Side-chain swaps in a minibinder against a BMERB domain-containing protein

Target, a BMERB domain-containing protein from Bilateria (possibly one domain of it): MKSGDQEEEDRCMQKWFALVNEKNALIRRQMQLNLLEKEQDLERRFEMLNEELRGVLQLQDWQKTDAQRSREALLLEELVALVDKRDELVQHLDSQEKAIEEDEMMALATRRQRLPPERNNCKLQ

Starting minibinder, 65 residues: NIKKKIERKLKKAKGGSLSYQIRVVKALLKAIISSDFDSEDRKEVINKLIDIVFDVSKKRKKKKQ

Predicted structure:
């Protein structure tokens, strides 16, 4: 086997690795977009909850019915649950930001070491 | 006085990370739900805890922009 055949195999393998790395980076960015969408949903729920909860809290104790007291307790428990979910999302978002920064650093390194463009003669085997 | 105790815990948490502050606020909210203390102090403390949750949220979004 001549060196020209080995260079073509190396070129195909490097292109394949570059495609896999690009695919993995896109998957991580999609996951971050999903987490950001969930964060926006939680923020809307916090705003709605805050409006209702502060309204009930403005009532004096003698003005509150048993139903309003039960509602206040449920809203406070929901607030705790939303805070817990937000803490979890923040941890995931911080992890994804670090991974995306590493993807960007790898992309810059790949551009500086990029092989010349070549027609795709690789066969899927 | 429960209000003073809560304010002391929040002041201590201010030196920690944003995540730690959120966890302290969560624990204090749970304690308030199970406690039966003066309704004016309860309202003031709950409103303060809600404000801290939103303030921490805004600080995190600001850093990402």
């Amino acid at each position: 086997m001549k060196s020209g055949d080995q260079e073509e195999e190396d070129r195909c393998m490097q292109k394949w690795f570059a495609l896999v790395n690009e695919k993995n980076a896109l998957i991580r960015r999609q996951m971050q977009l999903n987490l950001l969408e969930k964060e926006q949903d939680l923020e809307r729920r916090f705003e709605m909850l805050n409006e209702e909860l502060r309204g009930v809290l403005q009532l004096q104790d003698w003005q509150k019915t048993d139903a309003q007291r039960s509602r206040e307790a449920l809203l406070l428990e929901e607030l705790v649950a939303l805070v817990d979910k937000r803490d979890e999302l923040v941890q995931h978002l911080d992890s994804q930001e670090k991974a995306i920064e590493e993807d960007e650093m790898m992309a810059l390194a790949t551009r500086r070491q990029r092989l010349p463009p070549e027609r795709n003669n690789c066969k899927l085997q | 006085n429960i209000k003073k105790k809560i304010e002391r815990k929040l002041k201590k948490a201010k030196g920690g990370s944003l995540s730690y502050q959120i966890r302290v606020v969560k624990a204090l909210l749970k304690a308030i739900i199970s406690s039966d203390f003066d309704s004016e102090d309860r309202k003031e403390v709950i409103n303060k805890l809600i404000d801290i949750v939103f303030d921490v949220s805004k600080k995190r979004k600001k850093k990402k922009q």

The site is mostly helical. The binder's second and third helices cover a hydrophobic patch formed by target F46, L53, L57, L76, L79, V80 and V83, with R54, R86 and many acidic residues around it. All structures and binding effects described here are computed, not measured. Each design is built on and compared with the template, the best binder so far.

Design 1. With L29Y and V53P together, predicted affinity is essentially unchanged. In helix 2, the tyrosine keeps leucine's contacts with target L79 and V80 and adds L76 and V83. In helix 3, the proline gives up valine's packing on target F46 and V83. A gain may offset a loss, but the pair cannot be separated. The starting binder remains the template.

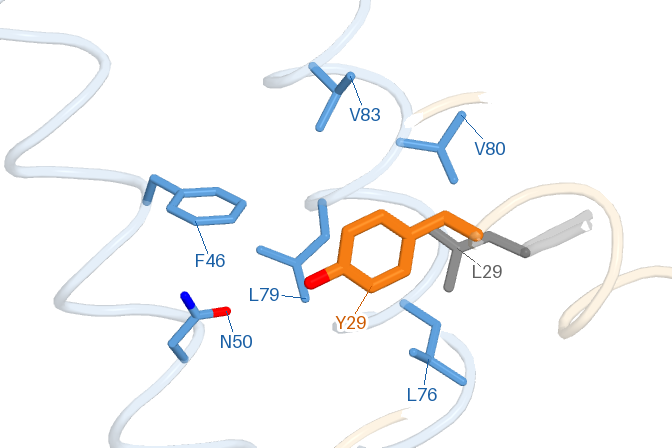
L29Y near target L76, L79, V80 and V83, with the old side chain gray, the new one orange and target residues blue. These views use one predicted model apiece and draw its polar contacts as dashes; the discussion ignores those that don't recur across predictions.

Design 2. I33W, in helix 2, is inferior by the score. The isoleucine lies against target L76 and E77, whereas the tryptophan variant cannot be placed reliably on the target. The large ring may not fit here, and the swap is dropped.

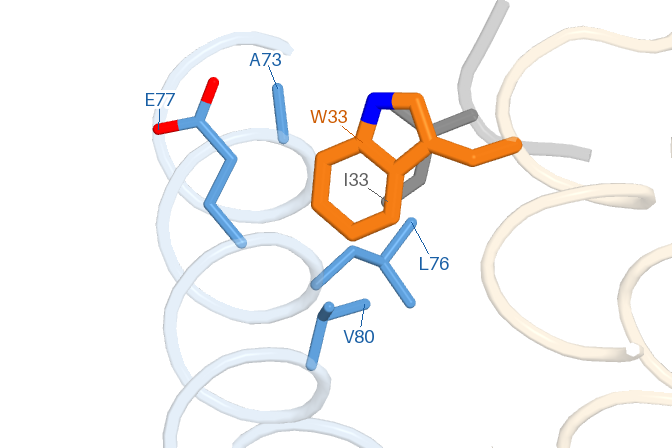
I33W with target A73, L76, E77 and V80.

Design 3. K30M with D51S leaves predicted affinity about level, and neither is kept. Methionine rests on target V80 as lysine does. Serine loses the helix 3 aspartate's salt bridge to target R54, and binder N47 loses its hydrogen bond to the same arginine, so both links appear dispensable in this pairing.

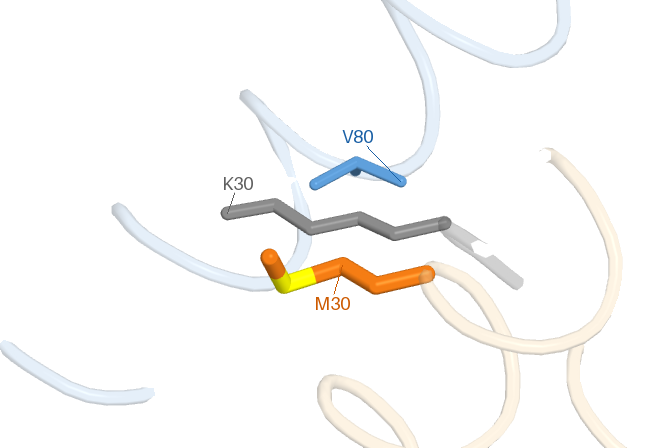
K30M beside target V80.

Design 4. K43N, in helix 3, ties with the template by the score and is not adopted. Like lysine, asparagine touches target L57 and hydrogen bonds to the L59 backbone, and it adds a bond to the L57 backbone. A positive charge seems unnecessary here.

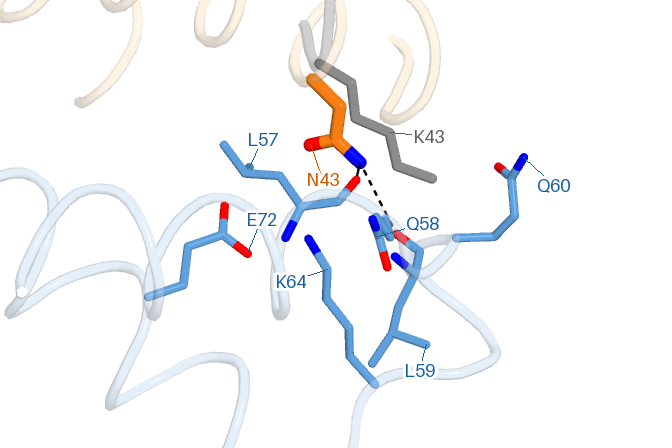
K43N near target L57, Q58, L59 and Q60.

Design 5. When R42E and N47I are combined in helix 3, predicted affinity falls. In the template, the arginine pairs with target E72 and the asparagine hydrogen bonds to target R54. The variant has no dependable binding mode and is discarded. Repulsion from E72 is a plausible cause, although neither swap is tested alone.

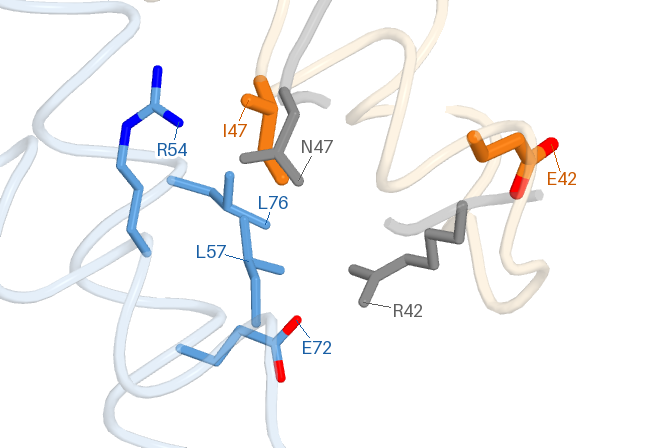
R42E and N47I with target R54, L57, E72 and L76.

Design 6. I33L plus K43A makes little difference to predicted affinity, and the template stands. Leucine preserves the packing on target L76 and E77. Alanine still touches target L57 but loses the hydrogen bond to the L59 backbone, which suggests that bond contributes little.

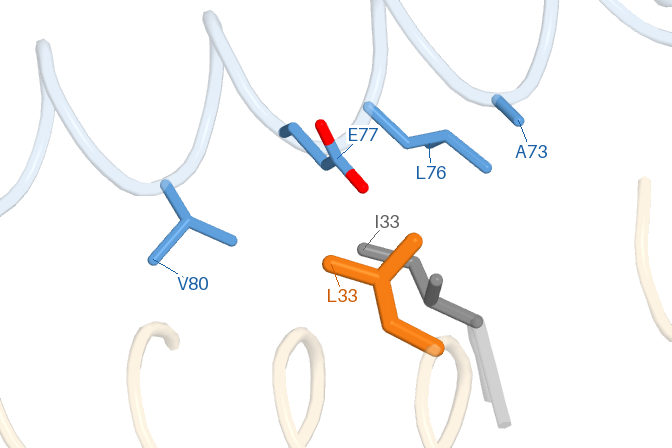
I33L near target A73, L76, E77 and V80.

Design 7. K30E and I33R, both in helix 2, are jointly neutral by the score and are not retained. Glutamate still meets target V80, and arginine still lies on target L76 and E77. Both positions seem to tolerate charge, so tryptophan's difficulty at binder position 33 more likely reflects its rigid bulk.

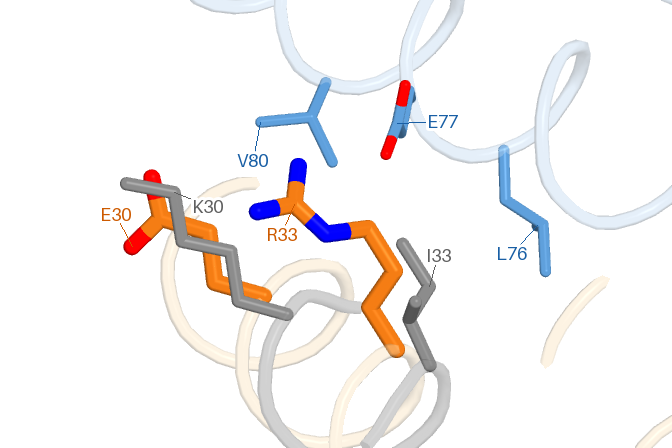
K30E and I33R with target L76, E77 and V80.

Design 8. With K64R, at the end of helix 3, predicted affinity rises sharply. The lysine pairs only with target E97, while the arginine forms salt bridges with target E39, D94 and E97 and packs against L93. Its broad guanidinium group can engage several carboxylates at once, which probably explains the gain, even though binder R60 now sits near the like-charged target R86. This design becomes the template.

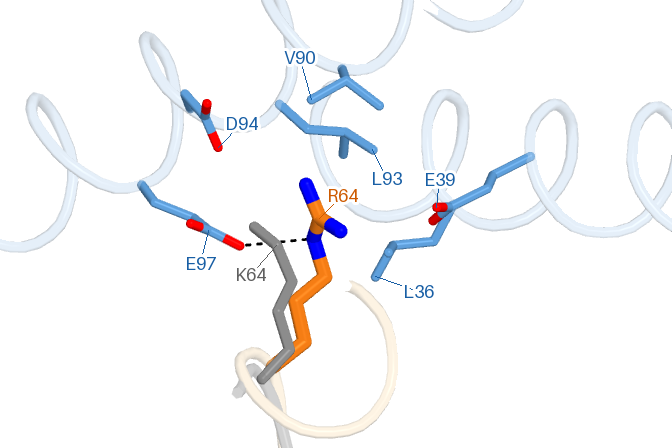
K64R among target E39, L93, D94 and E97.

Design 9. Predicted affinity holds steady with R60S, in helix 3. Serine removes the close approach to target R86 but also the packing on V90, and only grazes E39 and R86. Binder S57 loses its bond to target R86, and binder R64 its bridge to E97. Relieved repulsion may balance these losses, and the swap is set aside.

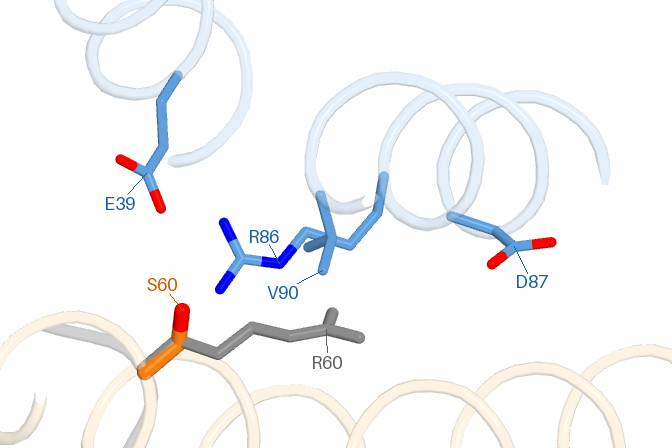
R60S near target E39, R86, D87 and V90.

Design 10. V53L is superior by the score. The leucine keeps valine's contacts with target F46 and V83, and its backbone now hydrogen bonds to target R86. The longer side chain may fill the hydrophobic patch more fully, though binder K26 and K30 also gain salt bridges, to target D87 and D84 respectively. The swap joins K64R in the template.

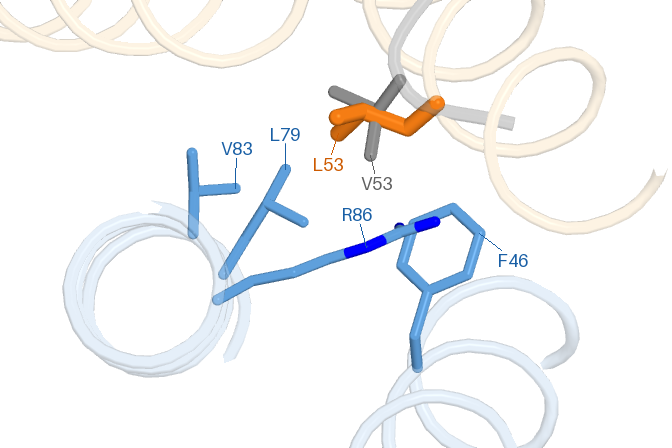
V53L with target F46, L79, V83 and R86.

Design 11. On adding K26L and I50L, predicted affinity increases. In helix 2, binder L26 gives up lysine's salt bridges to target D84 and D87 but packs against both and against V83. In helix 3, binder L50 keeps isoleucine's contacts with target R54 and L79 and also reaches target F46 and L53. Fuller nonpolar packing is a reasonable explanation, though neither swap can take the credit alone. Both are carried forward.

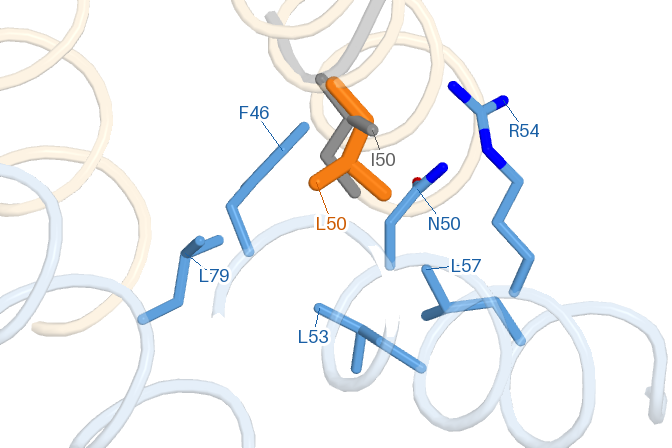
I50L near target F46, L53, R54 and L79.

Design 12. L29Q is far inferior by the score and is rejected. The leucine rests on target L79, whereas glutamine touches V80 instead. Binder L50 loses target F46 and L79, and binder F54 also loses F46. A polar amide probably disrupts this hydrophobic cluster, which the aromatic ring in design 1 could still join.

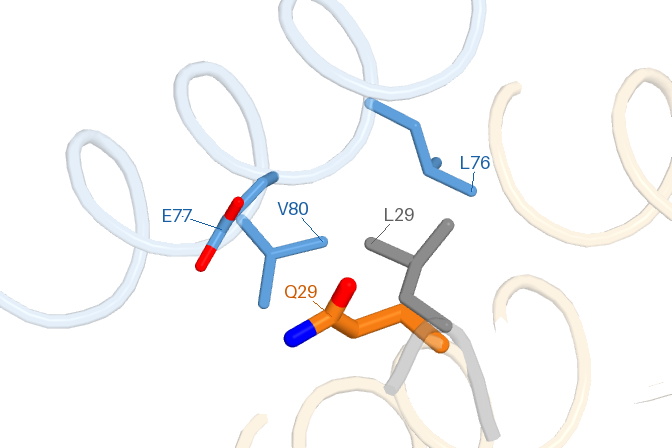
L29Q with target L76, E77 and V80, the old binder overlaid on the new pose.

Design 13. L26R has no clear effect on predicted affinity and is not kept. Arginine retains leucine's packing on target V83, D84 and D87 and adds a salt bridge to D84. Binder R23 and K30 gain bridges too. These ion pairs may only repay the cost of removing water from the charges.

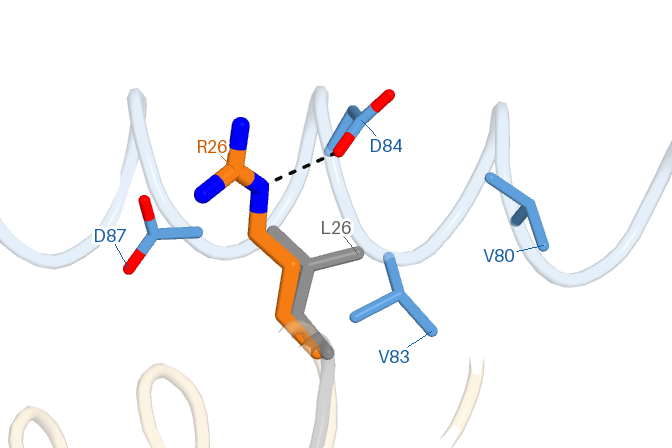
L26R near target V80, V83, D84 and D87.

Design 14. With I22Q and L50G, predicted affinity decreases steeply. In the template, binder I22 in helix 2 covers target D87 and V90, and binder L50 touches target F46, L53, R54 and L79. The variant yields no trustworthy complex and is dropped. Glycine could leave a central cavity and weaken helix 3, but the glutamine may share responsibility.

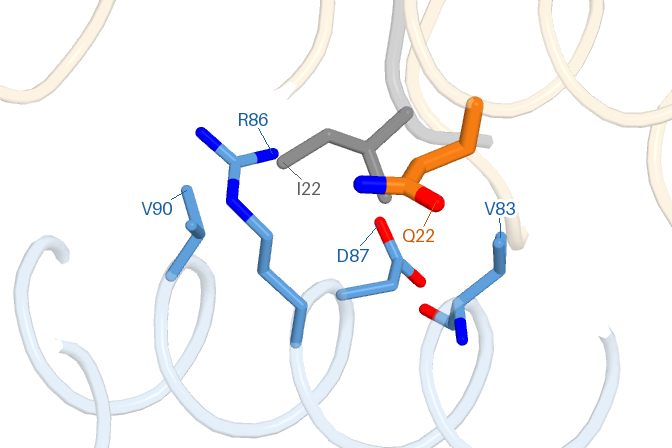
I22Q with target V83, R86, D87 and V90.

Design 15. I46L, in helix 3, is comparable to the template by the score. Either isomer packs on target L57 and L76, so the position of the branch seems to matter little. Isoleucine stays.

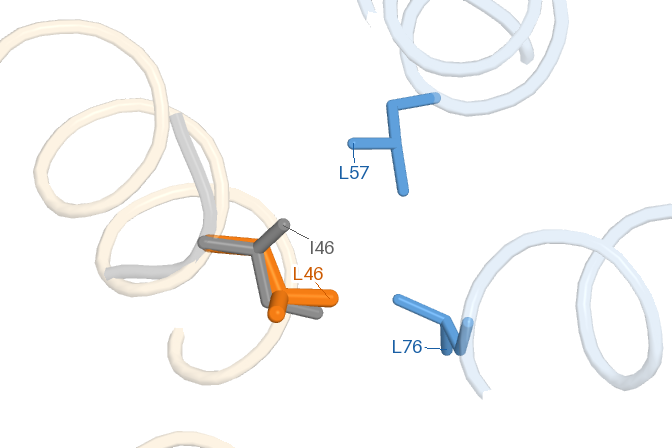
I46L beside target L57 and L76.

Design 16. Pairing L26R with S57Q leaves predicted affinity much the same, and the template is unchanged. The arginine bridges to target D84 and D87. In helix 3, glutamine trades serine's hydrogen bond to target R86 for bonds to E47 and the E43 backbone. As in design 13, extra polar contacts bring no evident benefit.

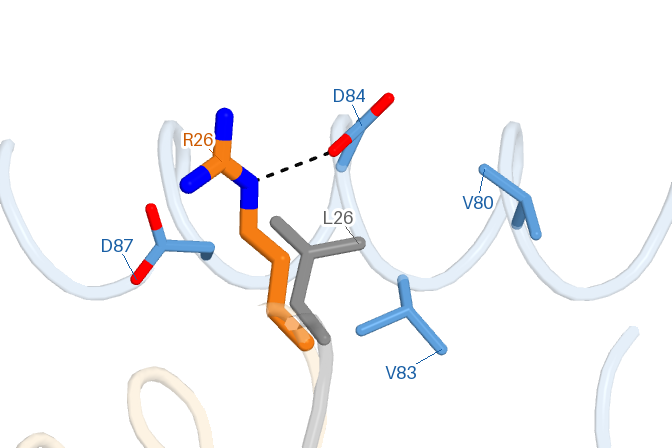
L26R with target V80, V83, D84 and D87.

Design 17. With D51L, predicted affinity falls markedly, and the swap is discarded. The salt bridge to target R54 disappears and leucine finds no lasting partner. Binder I22 also loses target D87 and V90, and binder L26 loses D84. The missing bridge is an insufficient explanation, since serine loses it in design 3 without evident cost. An exposed hydrophobic side chain may favor a shifted pose, but the contacts do not establish this.

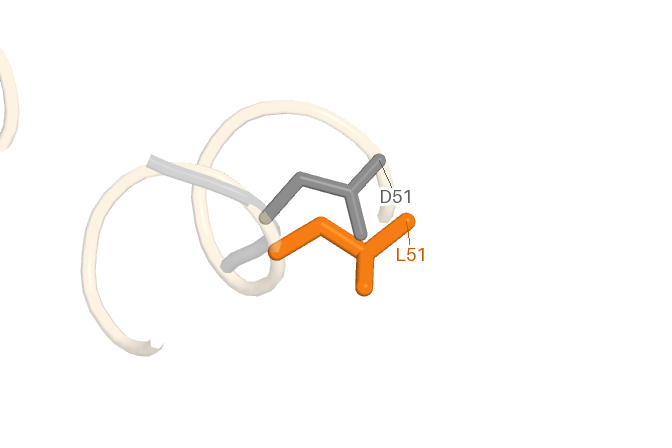
D51L, with the old binder overlaid on the new pose and no target residue close enough to draw.

Design 11 is the best overall. It carries K26L, I50L, V53L and K64R, its modelled interface is confident, and its predicted affinity is far above that of the starting binder.

Final sequence: NIKKKIERKLKKAKGGSLSYQIRVVLALLKAIISSDFDSEDRKEVINKLLDILFDVSKKRKKKRQ

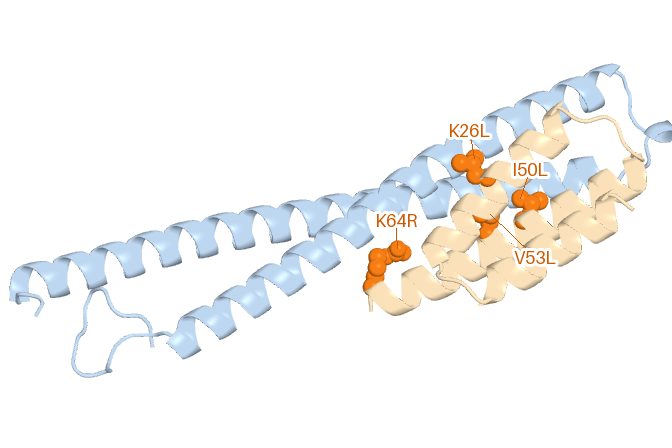
The final complex, with the target pale blue, the binder pale orange and side chains that differ from the start as orange spheres.

The predictions favor a hydrophobic center with polar edges. Binder L29, I46, L50, L53 and F54 cover the patch around target F46, L57, L76, L79 and V83. Leucine is preferred to valine at binder position 53, and leucines at 26 and 50 are favored as a pair, although arginine serves equally at 26. At binder position 64, arginine is strongly favored over lysine. Its partners vary between models, and are target E39 and E43 in the final one, so reaching the acidic end of the site seems more important than any single salt bridge.

Binder positions 30, 43, 57 and 60 appear permissive, and added polar contacts do not reliably raise predicted affinity. The predictions argue against glutamine at binder position 29, tryptophan at 33 and leucine at 51, where a small polar side chain is the safer choice. They also disfavor the pairs R42E with N47I and I22Q with L50G.